The surface covered by this nanobody, on a DUF4258 domain-containing protein, was made of helical stretches, adjoining loops and a tryptophan from a strand. It mixed aliphatic side chains with amides and charged groups.

Target sequence: MDIEAIRKAIILNCYEISQHAEREWHNDYLMLADLENAVLTGEIIEMYPDDPRGASCLISGKTTDRSPVHIVIGFLPKGWIRFITVYVPDPNKWEPDWKTRIKR

Starting nanobody: QVQLQESGGGLVQAGGSLRLSCAASGSTLSGYNIGWYRQAPGKEREFVAGITIYGFTLYADSVKGRFTISRDNDTVYLQMNSLKPEDTAVYYCAAIDASARTREEYKAYWGQGTQVTVSS

Co-folded model of the target and the binder:
Amino acid sequence: MDIEAIRKAIILNCYEISQHAEREWHNDYLMLADLENAVLTGEIIEMYPDDPRGASCLISGKTTDRSPVHIVIGFLPKGWIRFITVYVPDPNKWEPDWKTRIKR
Amino acid sequence: QVQLQESGGGLVQAGGSLRLSCAASGSTLSGYNIGWYRQAPGKEREFVAGITIYGFTLYADSVKGRFTISRDNDTVYLQMNSLKPEDTAVYYCAAIDASARTREEYKAYWGQGTQVTVSS
């Protein structure tokens, strides 16, 4: 699944959100609009084909107020997706572009 | 139940413009993400453009730069410029409940379609 298919799933509301995932973004004071913006304007930076929850990817994007956010998106049949986890990237683990892991 | 009505289709020469509208019968479209799809004879229905309740838009590559989706509380519009014969199809709007969180909650309502014919 590529970024355009993920964005299509967002627009068409073809996604699942667990109560756990929703609590994660509330804890970070994010709204669904922030997650949608991050997917619609961001990019896939890592692929996880062996994720035990099913194949998934990491998207690096921005909130509506331009703060960095990382979203793990799971791939489901028939063009559906799942929001697996959402977090604000740690500046001690990511280069300033928020897309390149710091090697240390 | 949401009943959708498309309007604005018709016959137009290549290079021309049309504006499609999608409205709910007796209600508003607030709370719904809206998608426009099209289906040419003998082809599968394909996504054209969509707009969320937050105003975010997405376009199929084949229509980017030529089509613009917009909305108010009651109506969603598809402005189609620089039309090509390849755009000939029946155009459908779909209203998708934006409050759904699971596949079991997913709910989409479809219009009857409006014919767009672009002559060369």
């Amino acid at each position: 699944m590529d970024i355009e298919a993920i964005r299509k799933a967002i627009i068409l509301n073809c996604y699942e959100i667990s109560q756990h995932a929703e609590r994660e973004w509330h804890n970070d004071y994010l709204m669904l609009a922030d997650l949608e913006n991050a997917v619609l304007t961001g990019e896939i930076i890592e692929m996880y084909p062996d994720d035990p929850r099913g194949a998934s990817c990491l998207i690096s994007g921005k909130t509506t107020d331009r703060s960095p956010v990382h979203i793990v998106i799971g791939f489901l049949p028939k063009g559906w997706i799942r929001f697996i986890t959402v977090y604000v990237p740690d500046p001690n683990k990511w280069e300033p572009d928020w897309k390149t892991r710091i090697k240390r | 139940q949401v009943q959708l009505q498309e309007s604005g289709g018709g016959l137009v020469q290549a290079g021309g413009s049309l504006r499609l509208s999608c409205a709910a019968s007796g209600s508003t479209l607030s709370g719904y993400n809206i998608g426009w799809y099209r289906q040419a004879p003998g082809k599968e229905r394909e996504f054209v453009a969509g707009i969320t309740i937050y105003g975010f838009t997405l376009y199929a590559d084949s229509v980017k730069g030529r089509f613009t989706i917009s909305r108010d509380n009651d109506t969603v519009y598809l402005q189609m410029n620089s039309l090509k014969p390849e755009d000939t199809a029946v155009y459908y709007c779909a209203a998708i409940d934006a409050s759904a969180r699971t596949r079991e909650e997913y709910k989409a309502y479809w219009g009857q379609g409006t014919q767009v014919t672009v002559s060369s």

Numbering runs sequentially along each chain, not by an antibody scheme. All structures and binding effects described here were computed rather than measured.

At the outset, the binder's CDR1, CDR2 and nearby framework covered helical target residues, including I11, L12, E36 and L40, while CDR3 met the N13–I17 loop and W80. Each trial mutated the template, meaning the best binder design so far.

Trial 1 evaluated F56K in CDR2, and the predicted effect on binding was favorable. Phenylalanine had rested against target E36, N37 and L40. Lysine kept the latter two contacts and hydrogen-bonded to N37, while binder T52 gained a bond to E36 and binder D97 lost its bond to N13. A hydrocarbon stem with a polar tip plausibly suited this mixed patch. The variant became the template.

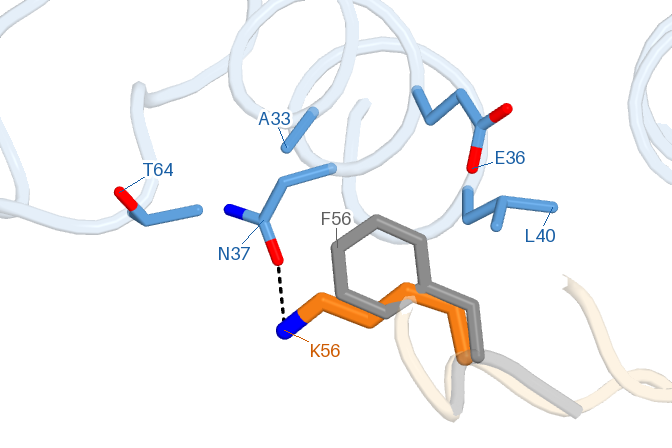
F56K is shown with target A33, E36, N37, L40 and T64, the old side chain in gray, the new in orange and target residues in blue. Only one of the repeated predictions is pictured each time, with dashes for its possible hydrogen bonds; the discussion ignores those that don't recur across predictions.

In trial 2, A100Q in CDR3 reduced predicted binding. Glutamine preserved alanine's backbone hydrogen bond to target N13 and added further bonding and packing there. These gains did not explain the decline, and the template stood.

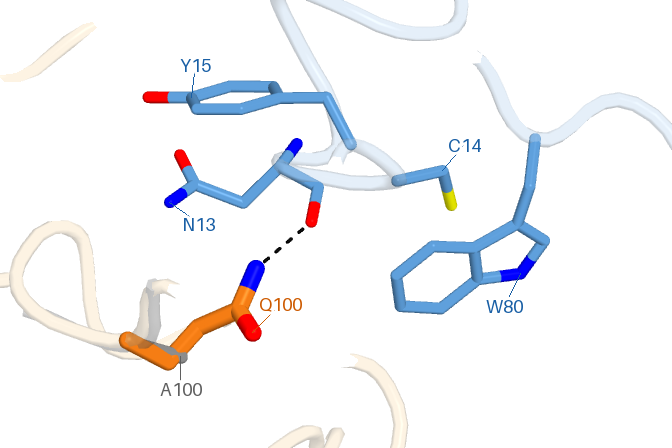
A100Q is shown with target N13, C14, Y15 and W80.

The mutations of trial 3, T52V in CDR2 and I96M in CDR3, severely compromised predicted affinity. T52 had touched target I11 and hydrogen-bonded to E36, while I96 had lain against L12. The variant could not be placed reliably. Loss of the threonine hydroxyl or a poor methionine fit might have been responsible.

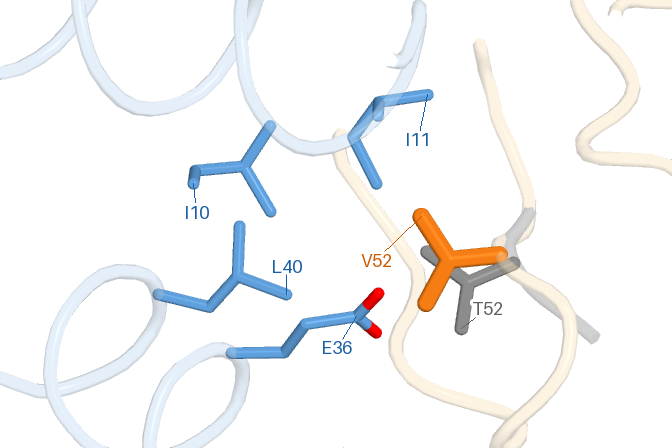
T52V is overlaid on the template's pose beside target I10, I11, E36 and L40.

Trial 4 evaluated I51L and Y54L in CDR2, and the prediction was strongly unfavorable. I51 had only grazed target I11, whereas Y54 had covered A33 and E36. No dependable binding mode emerged. Leucine may have been a poor substitute for the broad ring, but neither mutation was tested alone.

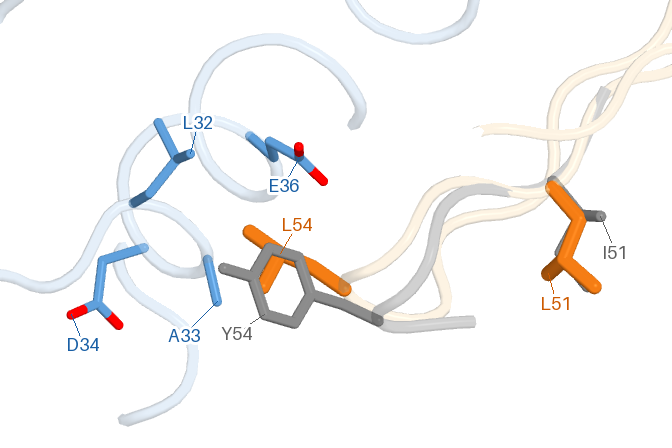
Y54L and I51L are overlaid on the template's pose near target L32, A33, D34 and E36.

In trial 5, N33T in CDR1 with Y54R in CDR2 greatly reduced modelled binding. N33 had hydrogen-bonded to the backbone of target I11, and Y54 had lain over A33 and E36. The variant's placement was uncertain. Threonine may have been too short for that bond, or arginine too flexible to replace the ring.

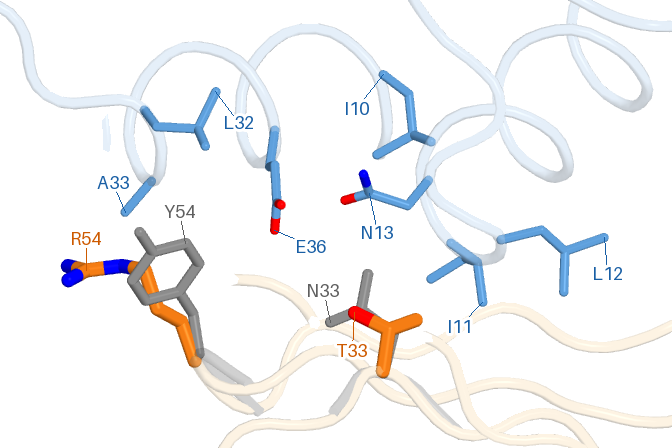
Y54R and N33T are overlaid on the template's pose near target I11, N13, A33 and E36.

The mutations of trial 6, T57Y in CDR2 and R103Q in CDR3, boosted predicted affinity. Position 57 remained at the fringe of target I11. R103, salt-bridged to target E16 in the starting design, touched only W80 in this template. Glutamine kept that contact and both hydrogen-bonded to and packed against E16. The shorter amide may have fitted better, although its contribution was not isolated. Both mutations were carried forward.

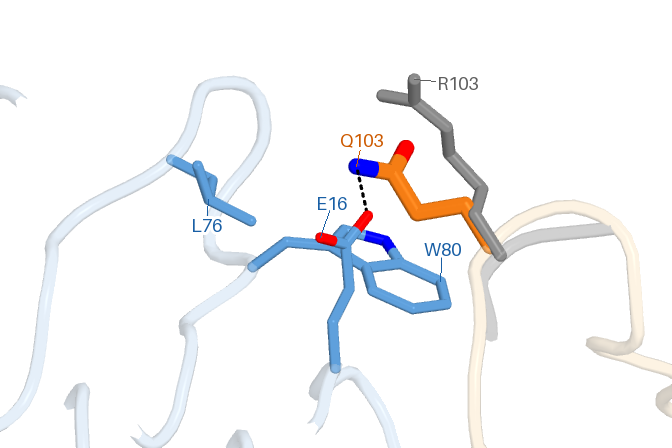
R103Q is shown with target E16, L76 and W80.

Trial 7 evaluated G50Y and I51V in CDR2, and the computed effect was strongly unfavorable. Both original residues had just brushed target I11, and the variant had no reliable bound structure. A ring in place of glycine could have crowded the helix, though valine may also have contributed.

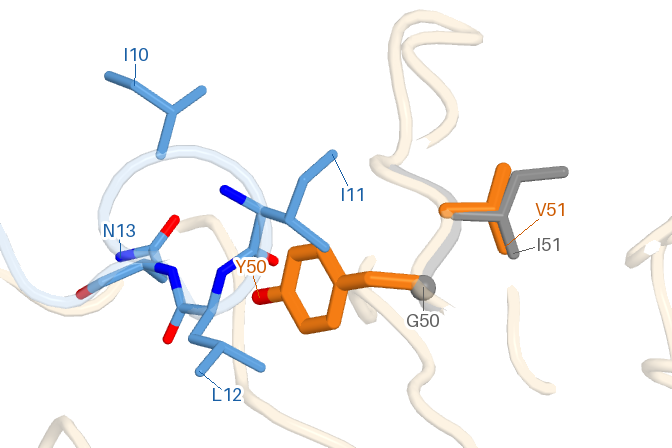
G50Y and I51V are overlaid on the template's pose beside target I10, I11, L12 and N13.

In trial 8, N33Y in CDR1 sharply reduced predicted binding. It removed the amide that had bonded to the backbone of target I11, and no trustworthy arrangement resulted. Because a backbone partner has little freedom to move, this site probably demanded a polar group of closely matched reach.

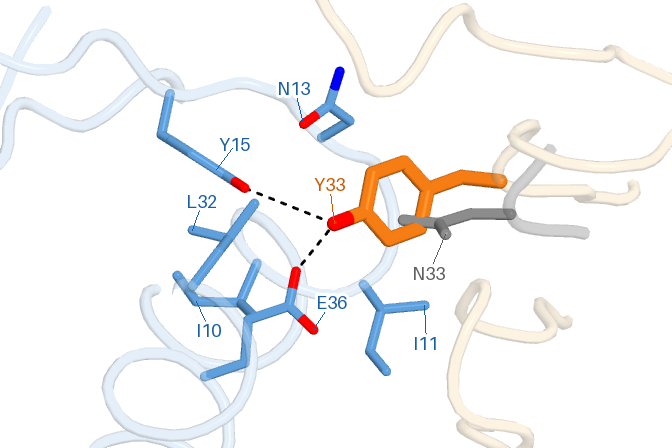
N33Y is shown with target I10, I11, N13, Y15, L32 and E36.

The mutations of trial 9, K56F in CDR2 and T102K in CDR3, raised expected affinity. The restored phenylalanine gave up lysine's hydrogen bond to target N37 but spread across A33, E36, N37 and L40. Binder T52 lost its hold on E36, and binder Y106 its packing against N13. Position 102 stayed at the margin of target Y15, E16 and W80. Since F56K had itself been favorable earlier, the gain could have reflected K102, perhaps attracted to E16, or a changed context for the ring. This variant became the template.

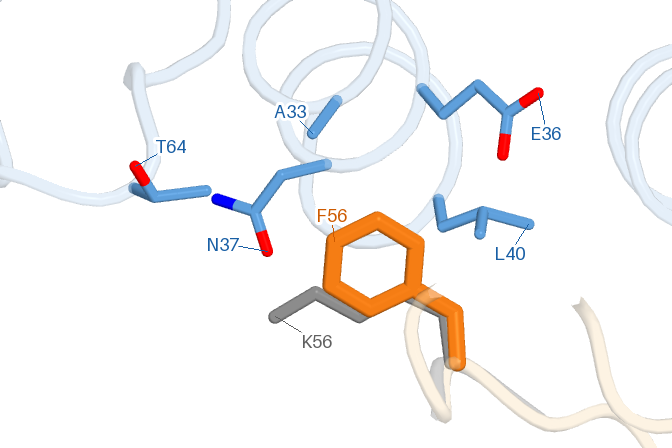
K56F is shown with target A33, E36, N37, L40 and T64.

Trial 10 evaluated K102Y, and the predicted effect was strongly unfavorable. Lysine had skimmed target Y15, E16 and W80, and tyrosine met E16, I17 and Q19 just as lightly. Such faint contacts did not account for so large a loss.

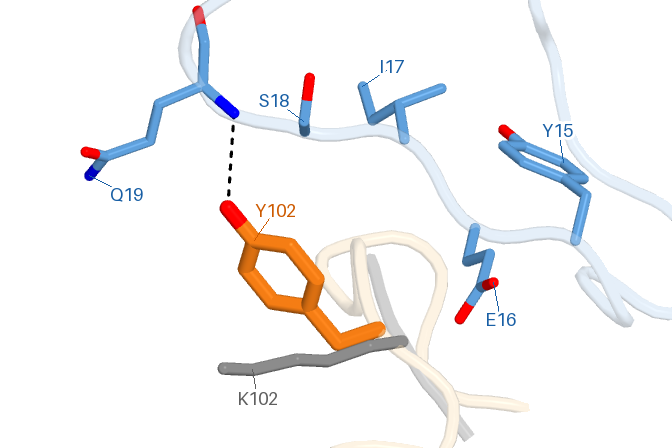
K102Y is shown with target Y15, E16, I17, S18 and Q19.

In trial 11, Y54H in CDR2 with A98N in CDR3 greatly weakened computed binding. Histidine stayed against target A33 but exchanged packing on E36 for a hydrogen bond, and asparagine turned a slight contact with N13 into another. The new bonds may not have repaid the cost of stripping water from polar groups, but the two mutations could not be separated.

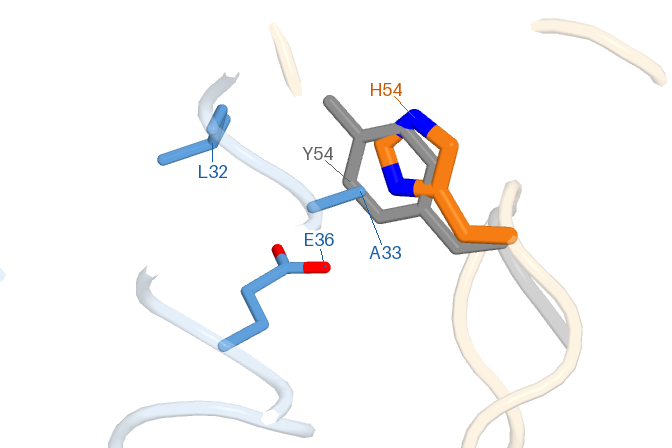
Y54H is shown with target L32, A33 and E36.

The mutations of trial 12, Y54W in CDR2 and R101Y in CDR3, severely compromised modelled affinity. Tryptophan retained target A33 but lost E36, and neighboring binder F56 lost both. Y101 preserved the backbone pairing and packing with target I17 and reached W25, but replaced the salt bridge to E22 with a hydrogen bond and packing. Disturbed CDR2 packing, the missing charge or both could have caused the loss.

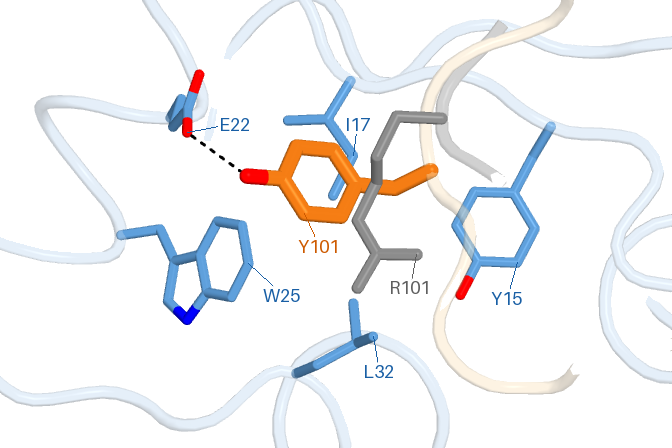
R101Y is shown with target Y15, I17, E22, W25 and L32.

Trial 13 evaluated I51V in CDR2 and A100H in CDR3, and the prediction was strongly unfavorable. Position 51 still scarcely met target I11. Histidine bonded to N13 and packed against N13 and W80, but alanine's backbone hydrogen bond disappeared. Together with A100Q, this suggested a preference for a small residue at 100, although I51V could not be excluded as a cause.

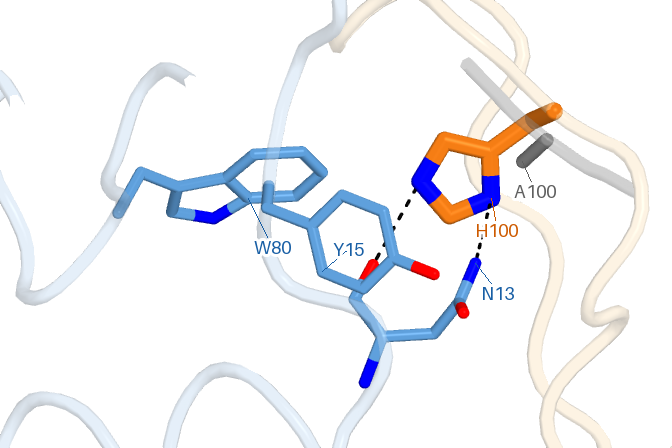
A100H is shown with target N13, Y15 and W80.

In trial 14, T52Y in CDR2 with A100E in CDR3 reduced predicted binding by a wide margin. T52 had sat against target I11, and the A100 backbone had bonded to N13. The variant had no well-defined position, perhaps because one or both sites lacked room for a larger side chain.

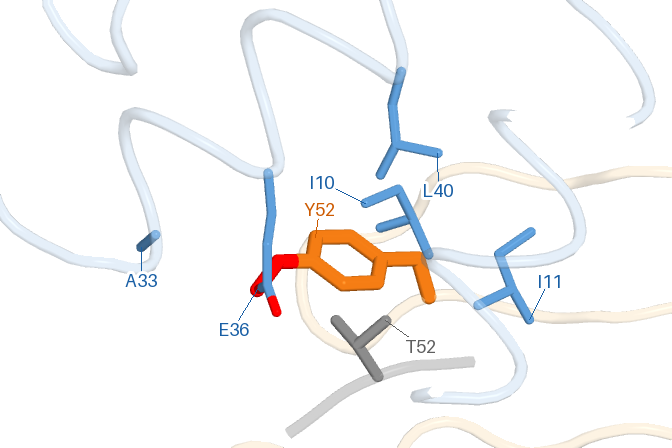
T52Y is shown with target I10, I11, A33, E36 and L40.

The G50A mutation of trial 15, in CDR2, compromised predicted affinity. Glycine had grazed target I11, and alanine lightly touched L12 as well, while binder F56 lost contact with A33. Even a methyl group may have shifted the seating of CDR2, in keeping with the larger loss in the variant containing G50Y.

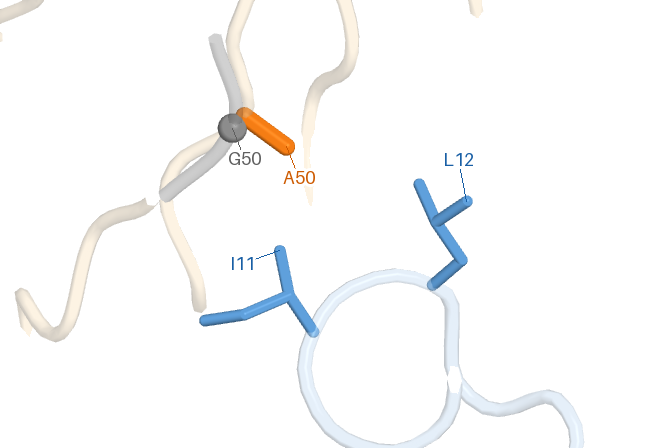
G50A is shown with target I11 and L12.

Trial 16 evaluated Y57T in CDR2 and K102S in CDR3, and the computed effect was neutral. Both positions kept their marginal contacts, 57 with target I11 and 102 with Y15, E16 and W80. Unless opposing effects cancelled, neither the ring nor the charge appeared essential. The template was retained.

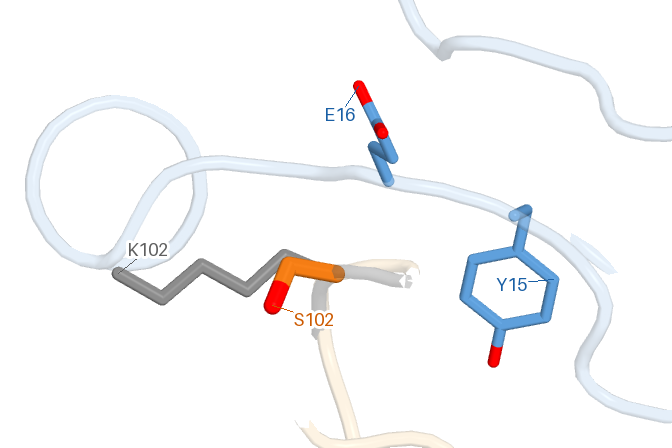
K102S is shown with target Y15 and E16.

In trial 17, R101F in CDR3 reduced expected binding. Phenylalanine maintained the backbone pairing and packing with target I17 and added contact with L32, but the salt bridge to E22 was gone. The extra nonpolar contact apparently did not compensate for the lost ion pair.

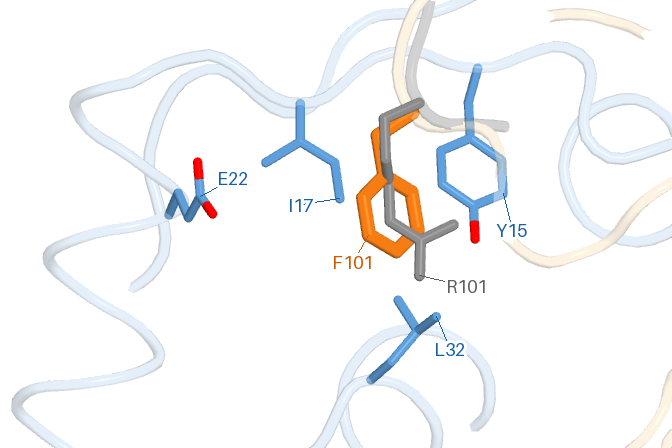
R101F is shown with target Y15, I17, E22 and L32.

The best design was that of trial 9, which carried T57Y, T102K and R103Q, with position 56 returned to phenylalanine. Its interface was modelled with confidence, and its predicted binding was far better than that of the starting nanobody.

Final nanobody: QVQLQESGGGLVQAGGSLRLSCAASGSTLSGYNIGWYRQAPGKEREFVAGITIYGFYLYADSVKGRFTISRDNDTVYLQMNSLKPEDTAVYYCAAIDASARKQEEYKAYWGQGTQVTVSS

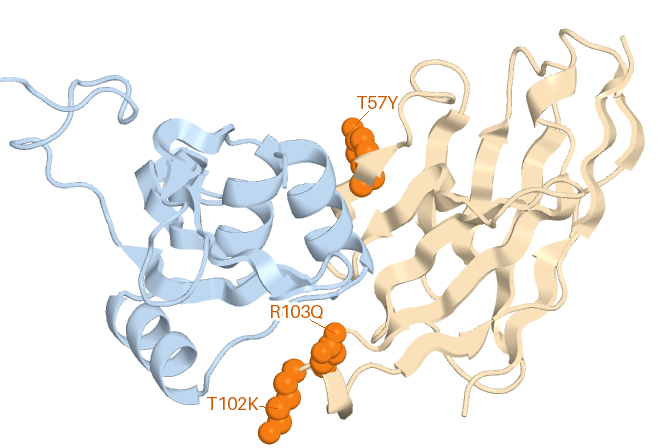
The final complex is shown with the target in pale blue, the binder in pale orange and side chains that differ from the start as orange spheres.

The predictions favored a binder with compact residues around target I11: an amide at 33 to reach its backbone, glycine at 50 and, judging only from paired mutations, threonine at 52. Binder F47, L58, I96 and Y106 supplied packing around target K8, I11, L12 and W80, though none was varied alone. Over the helix bearing target A33 to L40, tyrosine at 54 remained the best-supported choice, with the caveat that every replacement accompanied another mutation. Position 56 accommodated phenylalanine or lysine, both able to lie along N37 and L40.

In CDR3, the predictions favored alanine at 100, bonded through its backbone to target N13, and arginine at 101, pairing with the I17 backbone and the charge of E22. Glutamine at 103, beside target E16 and W80, belonged to a favorable pair. Position 57 appeared to accept threonine or tyrosine, and 102 lysine or serine. The predictions argued against added bulk at 33, 50 and 100, against aromatic rings at 101 and 102, and against treating extra hydrogen bonds as sufficient evidence of a better fit.